Designing a minibinder against a putative transcription initiation factor IIB

The site on this target, a putative transcription initiation factor IIB from Bilateria, poses a problem of mixed chemistry. Its helices present largely nonpolar side chains, while neighbouring loops carry arginine, lysine and aspartate. A binder has to cover the oily surface and accommodate the charges around it.

Target sequence: MSSPGAGPSKARNRRSPISVAAAAIYMASQASDQKRSQKEIGDIAGVADVTIRQSYKLIYPRANELFPADFKFQTRVEDLPPP

Starting sequence of the 92-residue minibinder: NEEEEDEFIEDLIEEVVEELEEQLPPPLSPDDEEELELITRQAVRIFYKLNKKSNLSDEELREEAYSIYRFAFNVWRFLLELEEEEEEEEEQ

Computed backbone of the complex, before any changes:
């Protein structure tokens, strides 16, 4: 069974905005005192937790550069959970 | 009152984006600016829903939105740089 659909998809060279936003919130939450799971954030954002993990994996190596200067760390960047 | 909350969040995002664009004049195309705004909107919305019960004041919400925008901007720039590095390696 095949559905009529759009023609060939355009090549996408950017990550989904919602996936990036969810991963950013996940990382920030892990550095704070109110840690949130990928599933909890995914339920709110409407994305699968594996999608959040994939985006988190990409930003994790540079976590120390991503936080704004006034961020209040309760967990050091080196102690953030690995992907 | 969901309509009022959505309007508040959108007004807050617009204010924060305008202020940061003045500080950090971007070499961004209109498409890139739109993408950054979408990412920021989603991040602020997720943050708000996670913390809705915290009874944050308007000032506290504004400060958090400002912080979230800067974080989202840094994440977005990093991902663009990573994509550019991968393209350069393929061309070598």
């Amino acid at each position: 069974m095949s559905s009529p659909g759009a023609g060939p998809s355009k090549a996408r060279n950017r990550r989904s905005p919602i996936s990036v936003a969810a991963a950013a919130i996940y990382m920030a939450s892990q550095a704070s005192d109110q840690k949130r799971s990928q599933k909890e954030i995914g339920d709110i954002a409407g994305v699968a937790d594996v999608t959040i993990r994939q985006s988190y994996k990409l930003i994790y190596p540079r976590a120390n550069e991503l936080f704004p200067a006034d961020f209040k760390f309760q967990t050091r960047v080196e102690d953030l959970p690995p992907p | 009152n969901e309509e009022e909350e959505d309007e508040f969040i959108e007004d807050l995002i617009e204010e924060v984006v305008e202020e940061l664009e003045e500080q950090l004049p971007p070499p961004l195309s209109p498409d890139d600016e739109e993408e950054l705004e979408l990412i920021t909107r989603q991040a602020v919305r997720i943050f708000y829903k996670l913390n809705k019960k915290s009874n944050l004041s308007d000032e506290e919400l504004r400060e958090e939105a400002y912080s979230i925008y800067r974080f989202a901007f840094n994440v977005w720039r990093f991902l663009l740089e990573l994509e550019e590095e991968e393209e350069e390696e393929e061309e070598q």

All structures and outcomes here are computed by a predictive model, not measured, and real binding may differ. Each round mutates the current lead, initially the starting design, and is compared with it.

Round 1. The mutations A43→K and K49→L, both in binder helix 2, are predicted to make binding far looser. K43 still meets target A21 and I25, and L49 still meets target I44, but binder I46 loses target A21 and A22. A long, charged lysine plausibly fits poorly where alanine sat against nonpolar surface, although its effect is not isolated.

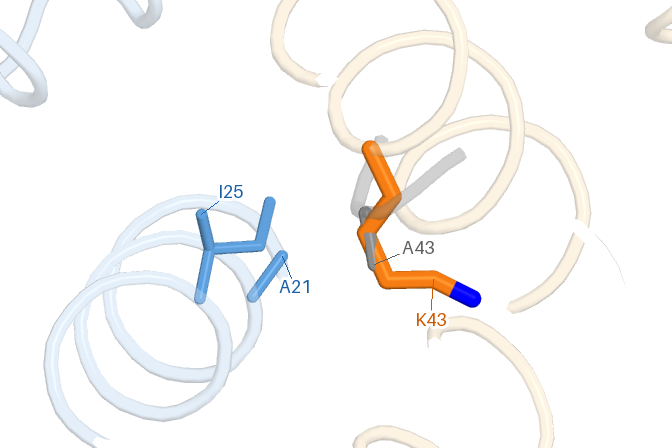
A43→K beside target A21 and I25, with the old side chain in gray, the new one in orange and target residues in blue. Throughout, dashed lines are the polar contacts of just the one model drawn; some don't hold up in repeat predictions, and the text doesn't count them.

Round 2. With L50→E and E85→P, the binder appears in the model to hold the target much less tightly. At the end of helix 2, E50 keeps the hydrogen bond to target R36 but loses leucine's contacts with target E40 and I44. A carboxylate probably suits this nonpolar and acidic neighbourhood badly. Position 85 has no steady target contact either way, but proline could disturb helix 3.

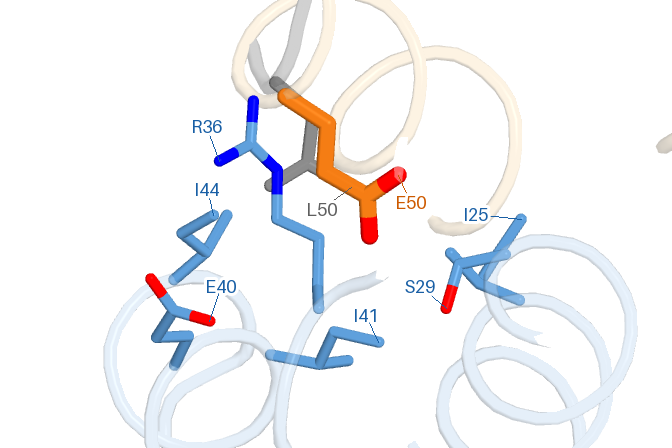
L50→E with target R36, E40, I41 and I44.

Round 3. For N51→T with N74→D, the prediction is worse binding. Binder N51 only grazes target Q34 and R36, and T51 makes no lasting contact. In helix 3, N74 hydrogen-bonds to the backbone of target L66, whereas D74 loses that bond and hardly reaches the residue. These losses do not establish which mutation is responsible.

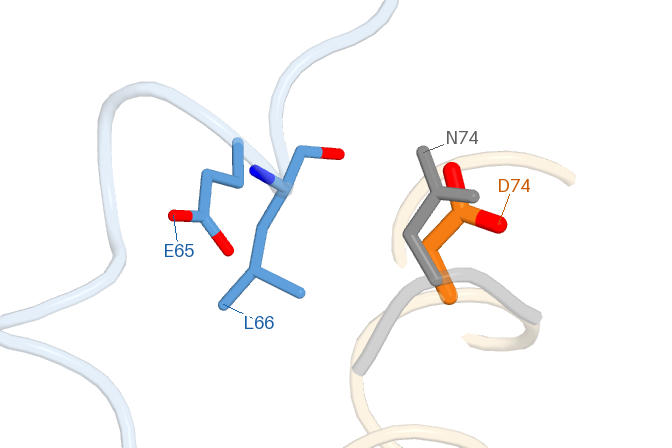
N74→D near target E65 and L66.

Round 4. The expected effect of E35→D and Q42→S, both in helix 2, is to weaken binding. D35 gains a contact with target P17, and S42 retains target I18. Binder R70 also forms a salt bridge with target D70, but binder A43 and I46 both lose target A21. That loss may outweigh the gains, though the contacts give no clear explanation.

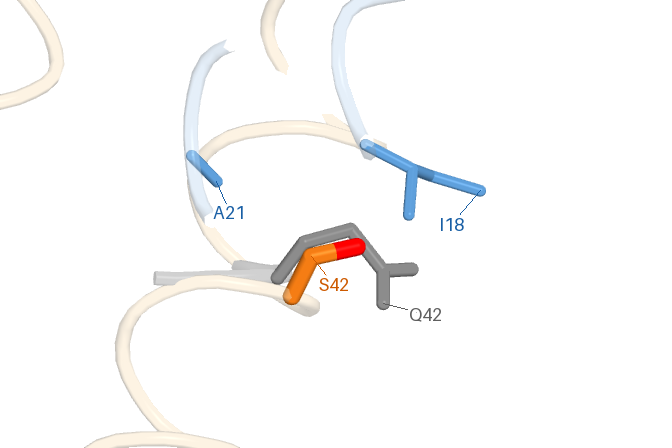
Q42→S beside target I18 and A21.

Round 5. Modelling indicates that A43→H with L79→Q hurts binding. H43 keeps target I25 but loses A21. In helix 3, L79 lies against target V20, L58 and I59, while Q79 leaves all of them and touches target R15. Both mutations put polar groups at nonpolar contacts, so either could contribute.

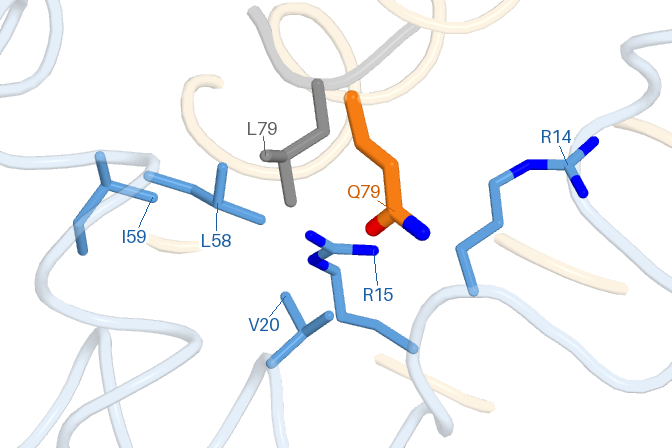
L79→Q with target R14, R15, V20, L58 and I59.

Round 6. The variant carrying E35→M and L79→V is predicted to bind more loosely than the current lead. M35 reaches target P17, but V79 only brushes target V20, L58 and I59. Valine is nonpolar yet probably too short for this patch, and new contacts from binder W76 and L82 apparently do not compensate.

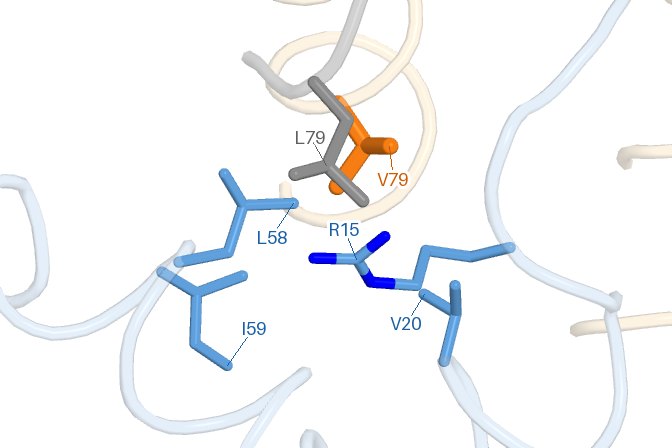
L79→V with target R15, V20, L58 and I59.

Round 7. With I46→L and K49→A in helix 2, the computed binding is less tight. L46 keeps isoleucine's partners, target A21, A22, I25, I44 and A45. A49 scarcely reaches target I44, which the lysine covered, and binder A43 loses target A21. Either the missing lysine or the altered branching at 46 could be the cause.

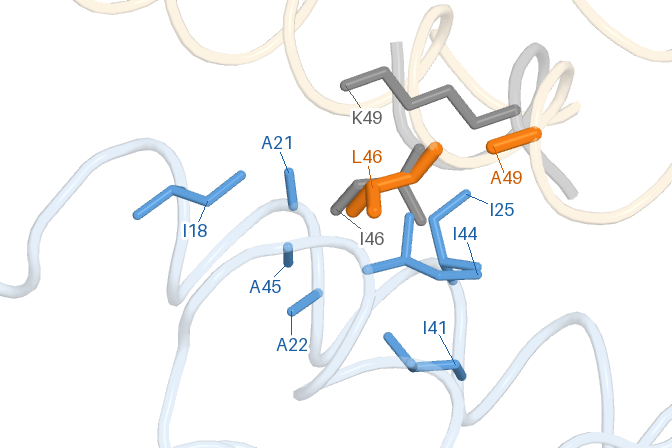
I46→L and K49→A with target A21, A22, I25, I44 and A45.

Round 8. As for L50→Y and N74→L, the binder ends up with far worse predicted binding. Y50 still touches target R36 and I44, but loses E40 and trades the hydrogen bond to R36 for one to the backbone of target Q34. L74 touches target L66 without a side-chain hydrogen bond. Both large losses involving position 50 suggest that leucine fits particularly well there, although each includes a second mutation.

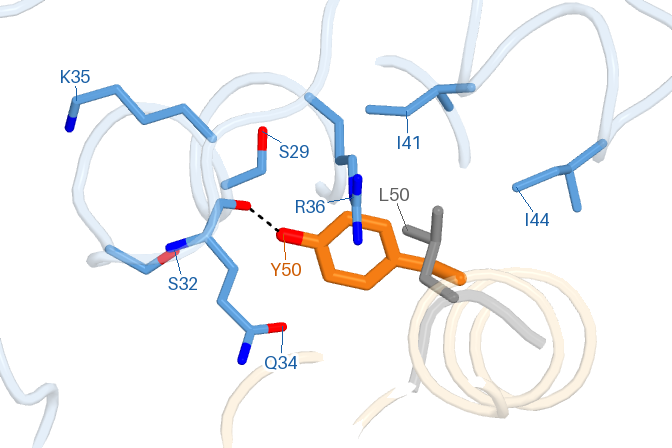
L50→Y with target Q34, R36, I41 and I44.

Round 9. The modelled effect of I39→A and Q42→S is to strengthen binding. A39 keeps target P17 but gives up V20 and A21, and S42 only skims target I18 and A21. Binder W76 now reaches target P17 and V20, suggesting that smaller side chains on helix 2 make room for helix 3. Q42→S also appears in the weaker variant of round 4, so it is not reliably helpful. This design becomes the current lead.

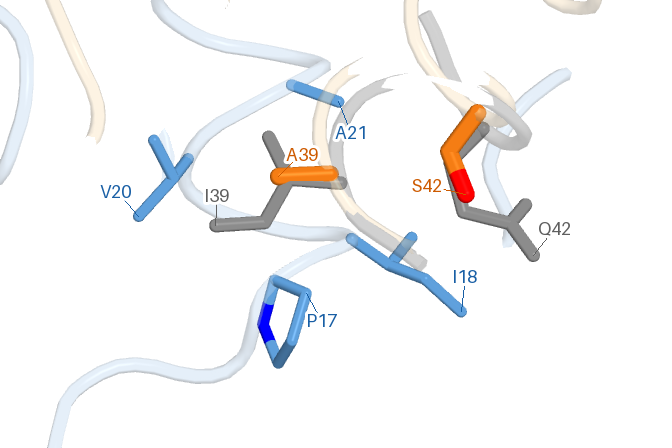
I39→A and Q42→S beside target P17, I18, V20 and A21.

Round 10. Evaluation of A39→Y with E84→D predicts poorer binding. Y39 restores contact with target V20 and A21, but binder W76 loses target P17, binder A43 loses target A21, and binder I68 loses target I25. Position 84 makes no steady contact before or after. Bulk at 39 therefore seems to displace other useful contacts, consistent with round 9.

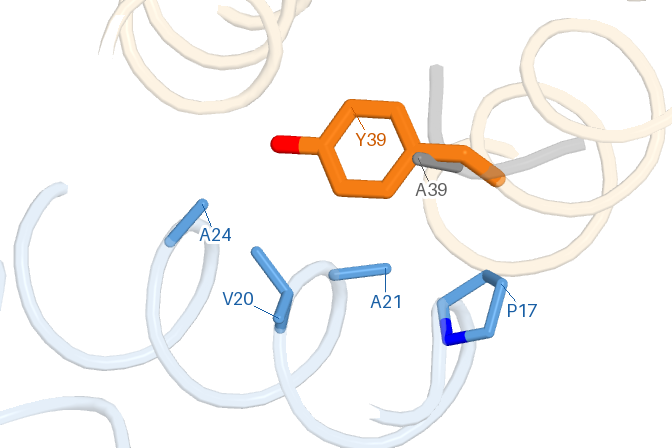
A39→Y with target P17, V20, A21 and A24.

Round 11. The pair F71→M and N74→D, both in helix 3, is predicted to be about level with the current lead. Binder F71 spans target A24, M27, A28, L66, F67 and P68, and flexible, nonpolar methionine keeps all but A24 and L66. D74 touches target L66 without the hydrogen bond, which thus appears dispensable in this setting. Neither mutation is carried forward.

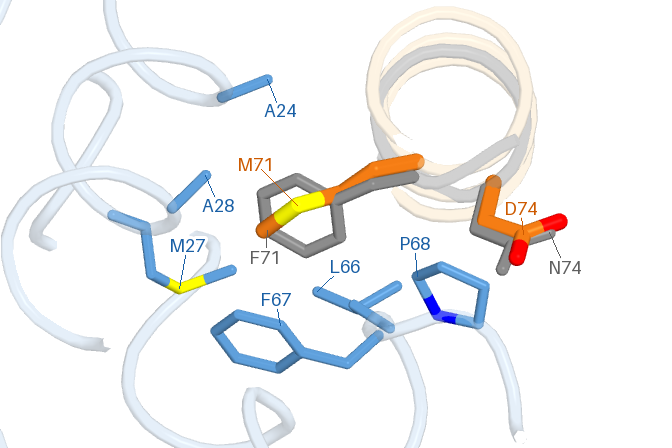
F71→M and N74→D with target A24, M27, A28, L66, F67 and P68.

Round 12. With I68→L and F71→I, the binder is expected to hold the target less tightly. Binder L68 preserves the contact with target I25. Binder I71 loses target M27, A28 and L66, while keeping A24, F67 and P68 and gaining the target's own F71. Isoleucine branches close to the backbone and may fit this pocket less well than phenylalanine or methionine.

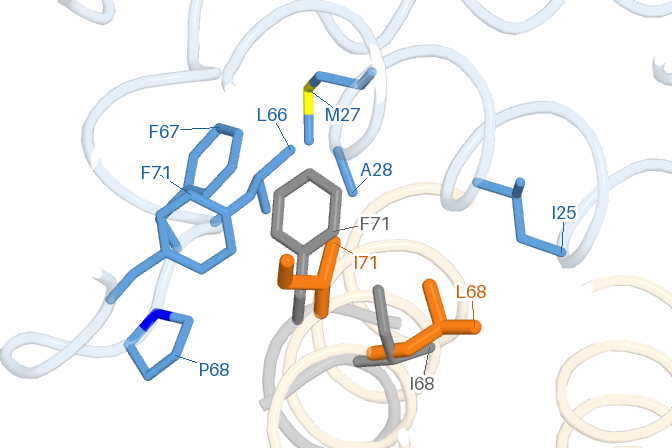
F71→I and I68→L with target I25, M27, A28, L66, F67, P68 and F71.

Round 13. As for L79→I and L80→R in helix 3, the model has the binder binding better. I79 retains target V20 and I59, though not L58, and preserves the size and nonpolar character that glutamine and valine do not offer together. L80 has no steady contact, whereas R80 lies against target R14 despite their like charges. The contacts do not readily explain the gain. Both mutations enter the current lead.

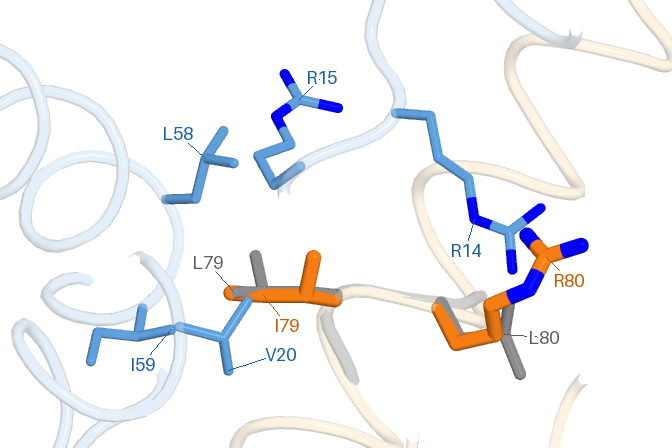
L79→I and L80→R with target R14, R15, V20, L58 and I59.

Round 14. The computed effect of Y48→L and W76→F is stronger binding. Position 48 in helix 2 makes no steady target contact either way. In helix 3, W76 by now touches only target V20, while the smaller F76 covers both P17 and V20. Binder D32 gains a salt bridge with target R14, and binder R80 hydrogen-bonds to the backbone of target R15. A better-seated ring is plausible, though Y48→L could act indirectly. Both are carried forward.

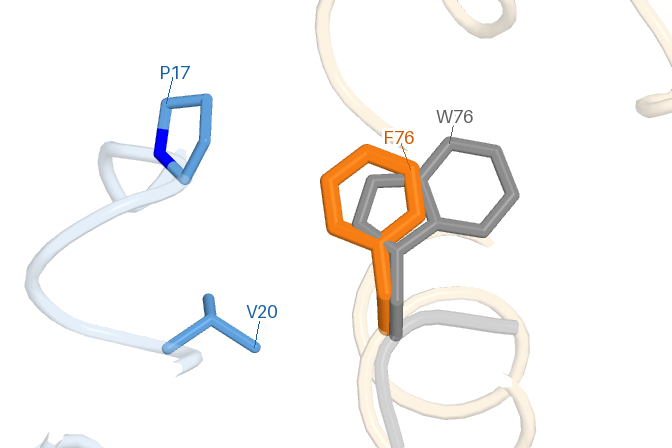
W76→F beside target P17 and V20.

Round 15. In the model, F71→L with E87→T neither helps nor hurts binding appreciably. Binder L71 keeps the ring's partners except target M27, so an aromatic group seems optional. T87 loses contact with target K10 and the salt bridge to target R14, while binder E35 forms a bridge to that arginine, possibly compensating. The current lead stays.

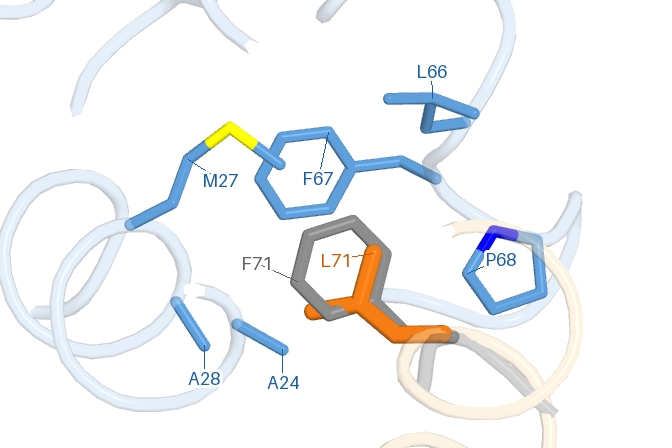
F71→L with target A24, M27, A28, L66, F67 and P68.

Round 16. The combination of F47→E and F71→R is predicted to loosen binding. In helix 2, E47 touches target I25, which F47 only grazes. Binder R71 contacts target F67, P68 and F71 but abandons A24, M27, A28 and L66, and binder A43, K49 and L50 also lose contacts. Both mutations bring charge to nonpolar surface, which probably disfavors burial.

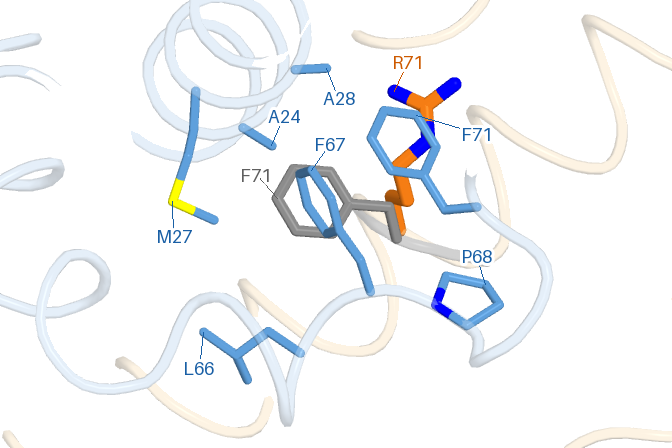
F71→R with target A24, M27, A28, L66, F67, P68 and F71.

Round 17. With L38→E and F78→Y, predicted binding is about as tight as before. In helix 2, E38 keeps target P17 but loses I18. In helix 3, Y78 retains phenylalanine's contacts with target I59, R62 and L66, suggesting room for a hydroxyl. Neither mutation is retained.

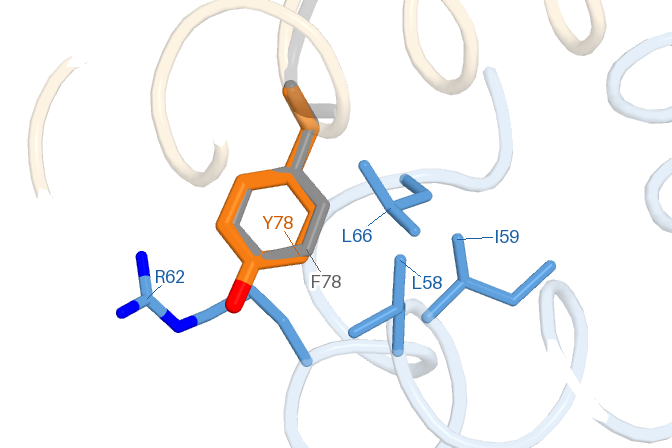
F78→Y with target L58, I59, R62 and L66.

Round 18. As for S67→I and F78→Y, the binder is expected to bind about as well as the current lead. In helix 3, binder I67 replaces serine's hydrogen bond to target D70 with side-chain contacts to target D70 and F71, perhaps an even exchange. Y78 again keeps target I59, R62 and L66. The current lead is unchanged.

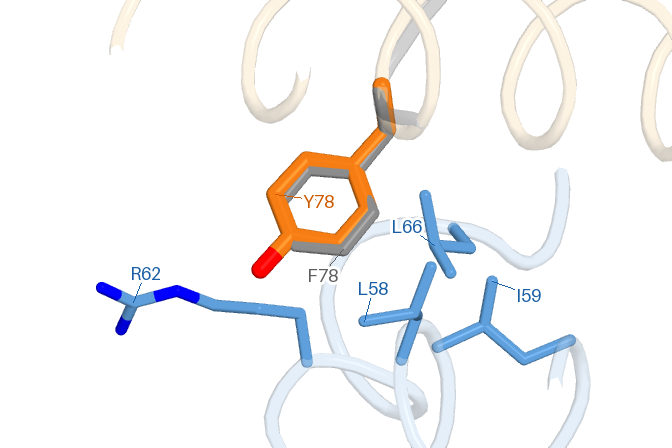
F78→Y beside target L58, I59, R62 and L66.

The best design overall is the lead from round 14, carrying I39→A, Q42→S, Y48→L, W76→F, L79→I and L80→R. It is predicted to bind far better than the starting design, and its interface is modelled with confidence.

Final sequence: NEEEEDEFIEDLIEEVVEELEEQLPPPLSPDDEEELELATRSAVRIFLKLNKKSNLSDEELREEAYSIYRFAFNVFRFIRELEEEEEEEEEQ

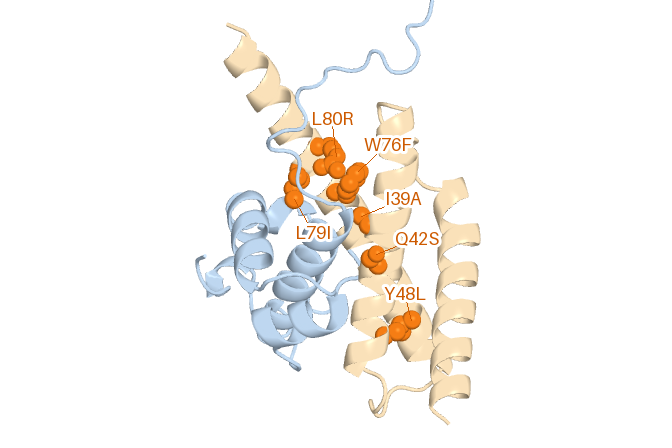
The final complex, with the target in pale blue, the binder in pale orange and side chains that differ from the start as orange spheres.

The predictions favor a closely fitted nonpolar face formed by binder helices 2 and 3, although paired mutations make individual preferences inferences. On helix 2, they favor small residues at 39 and 43, facing target P17, A21 and I25. Binder I46 and K49 are best kept against target I44, and L50 between target R36, E40 and I44.

On helix 3, position 71 suits phenylalanine, leucine or methionine in the pocket around target A28, F67 and P68. Phenylalanine at 76 covers target P17 and V20, either phenylalanine or tyrosine serves at 78, and isoleucine or leucine at 79 spans target V20 and I59. At the rim, binder D32, E83, E86 and E87 form salt bridges with target R14 or R15, and binder R70 pairs with target D70, though none of these bridges is shown to be essential.

The predictions argue against bulk at binder 39 and 43, charge at 43, 50 and 71, tyrosine at 50, isoleucine at 71, and a polar or shortened side chain at 79. They also disfavor gaining contacts at one position by displacing those of its neighbours.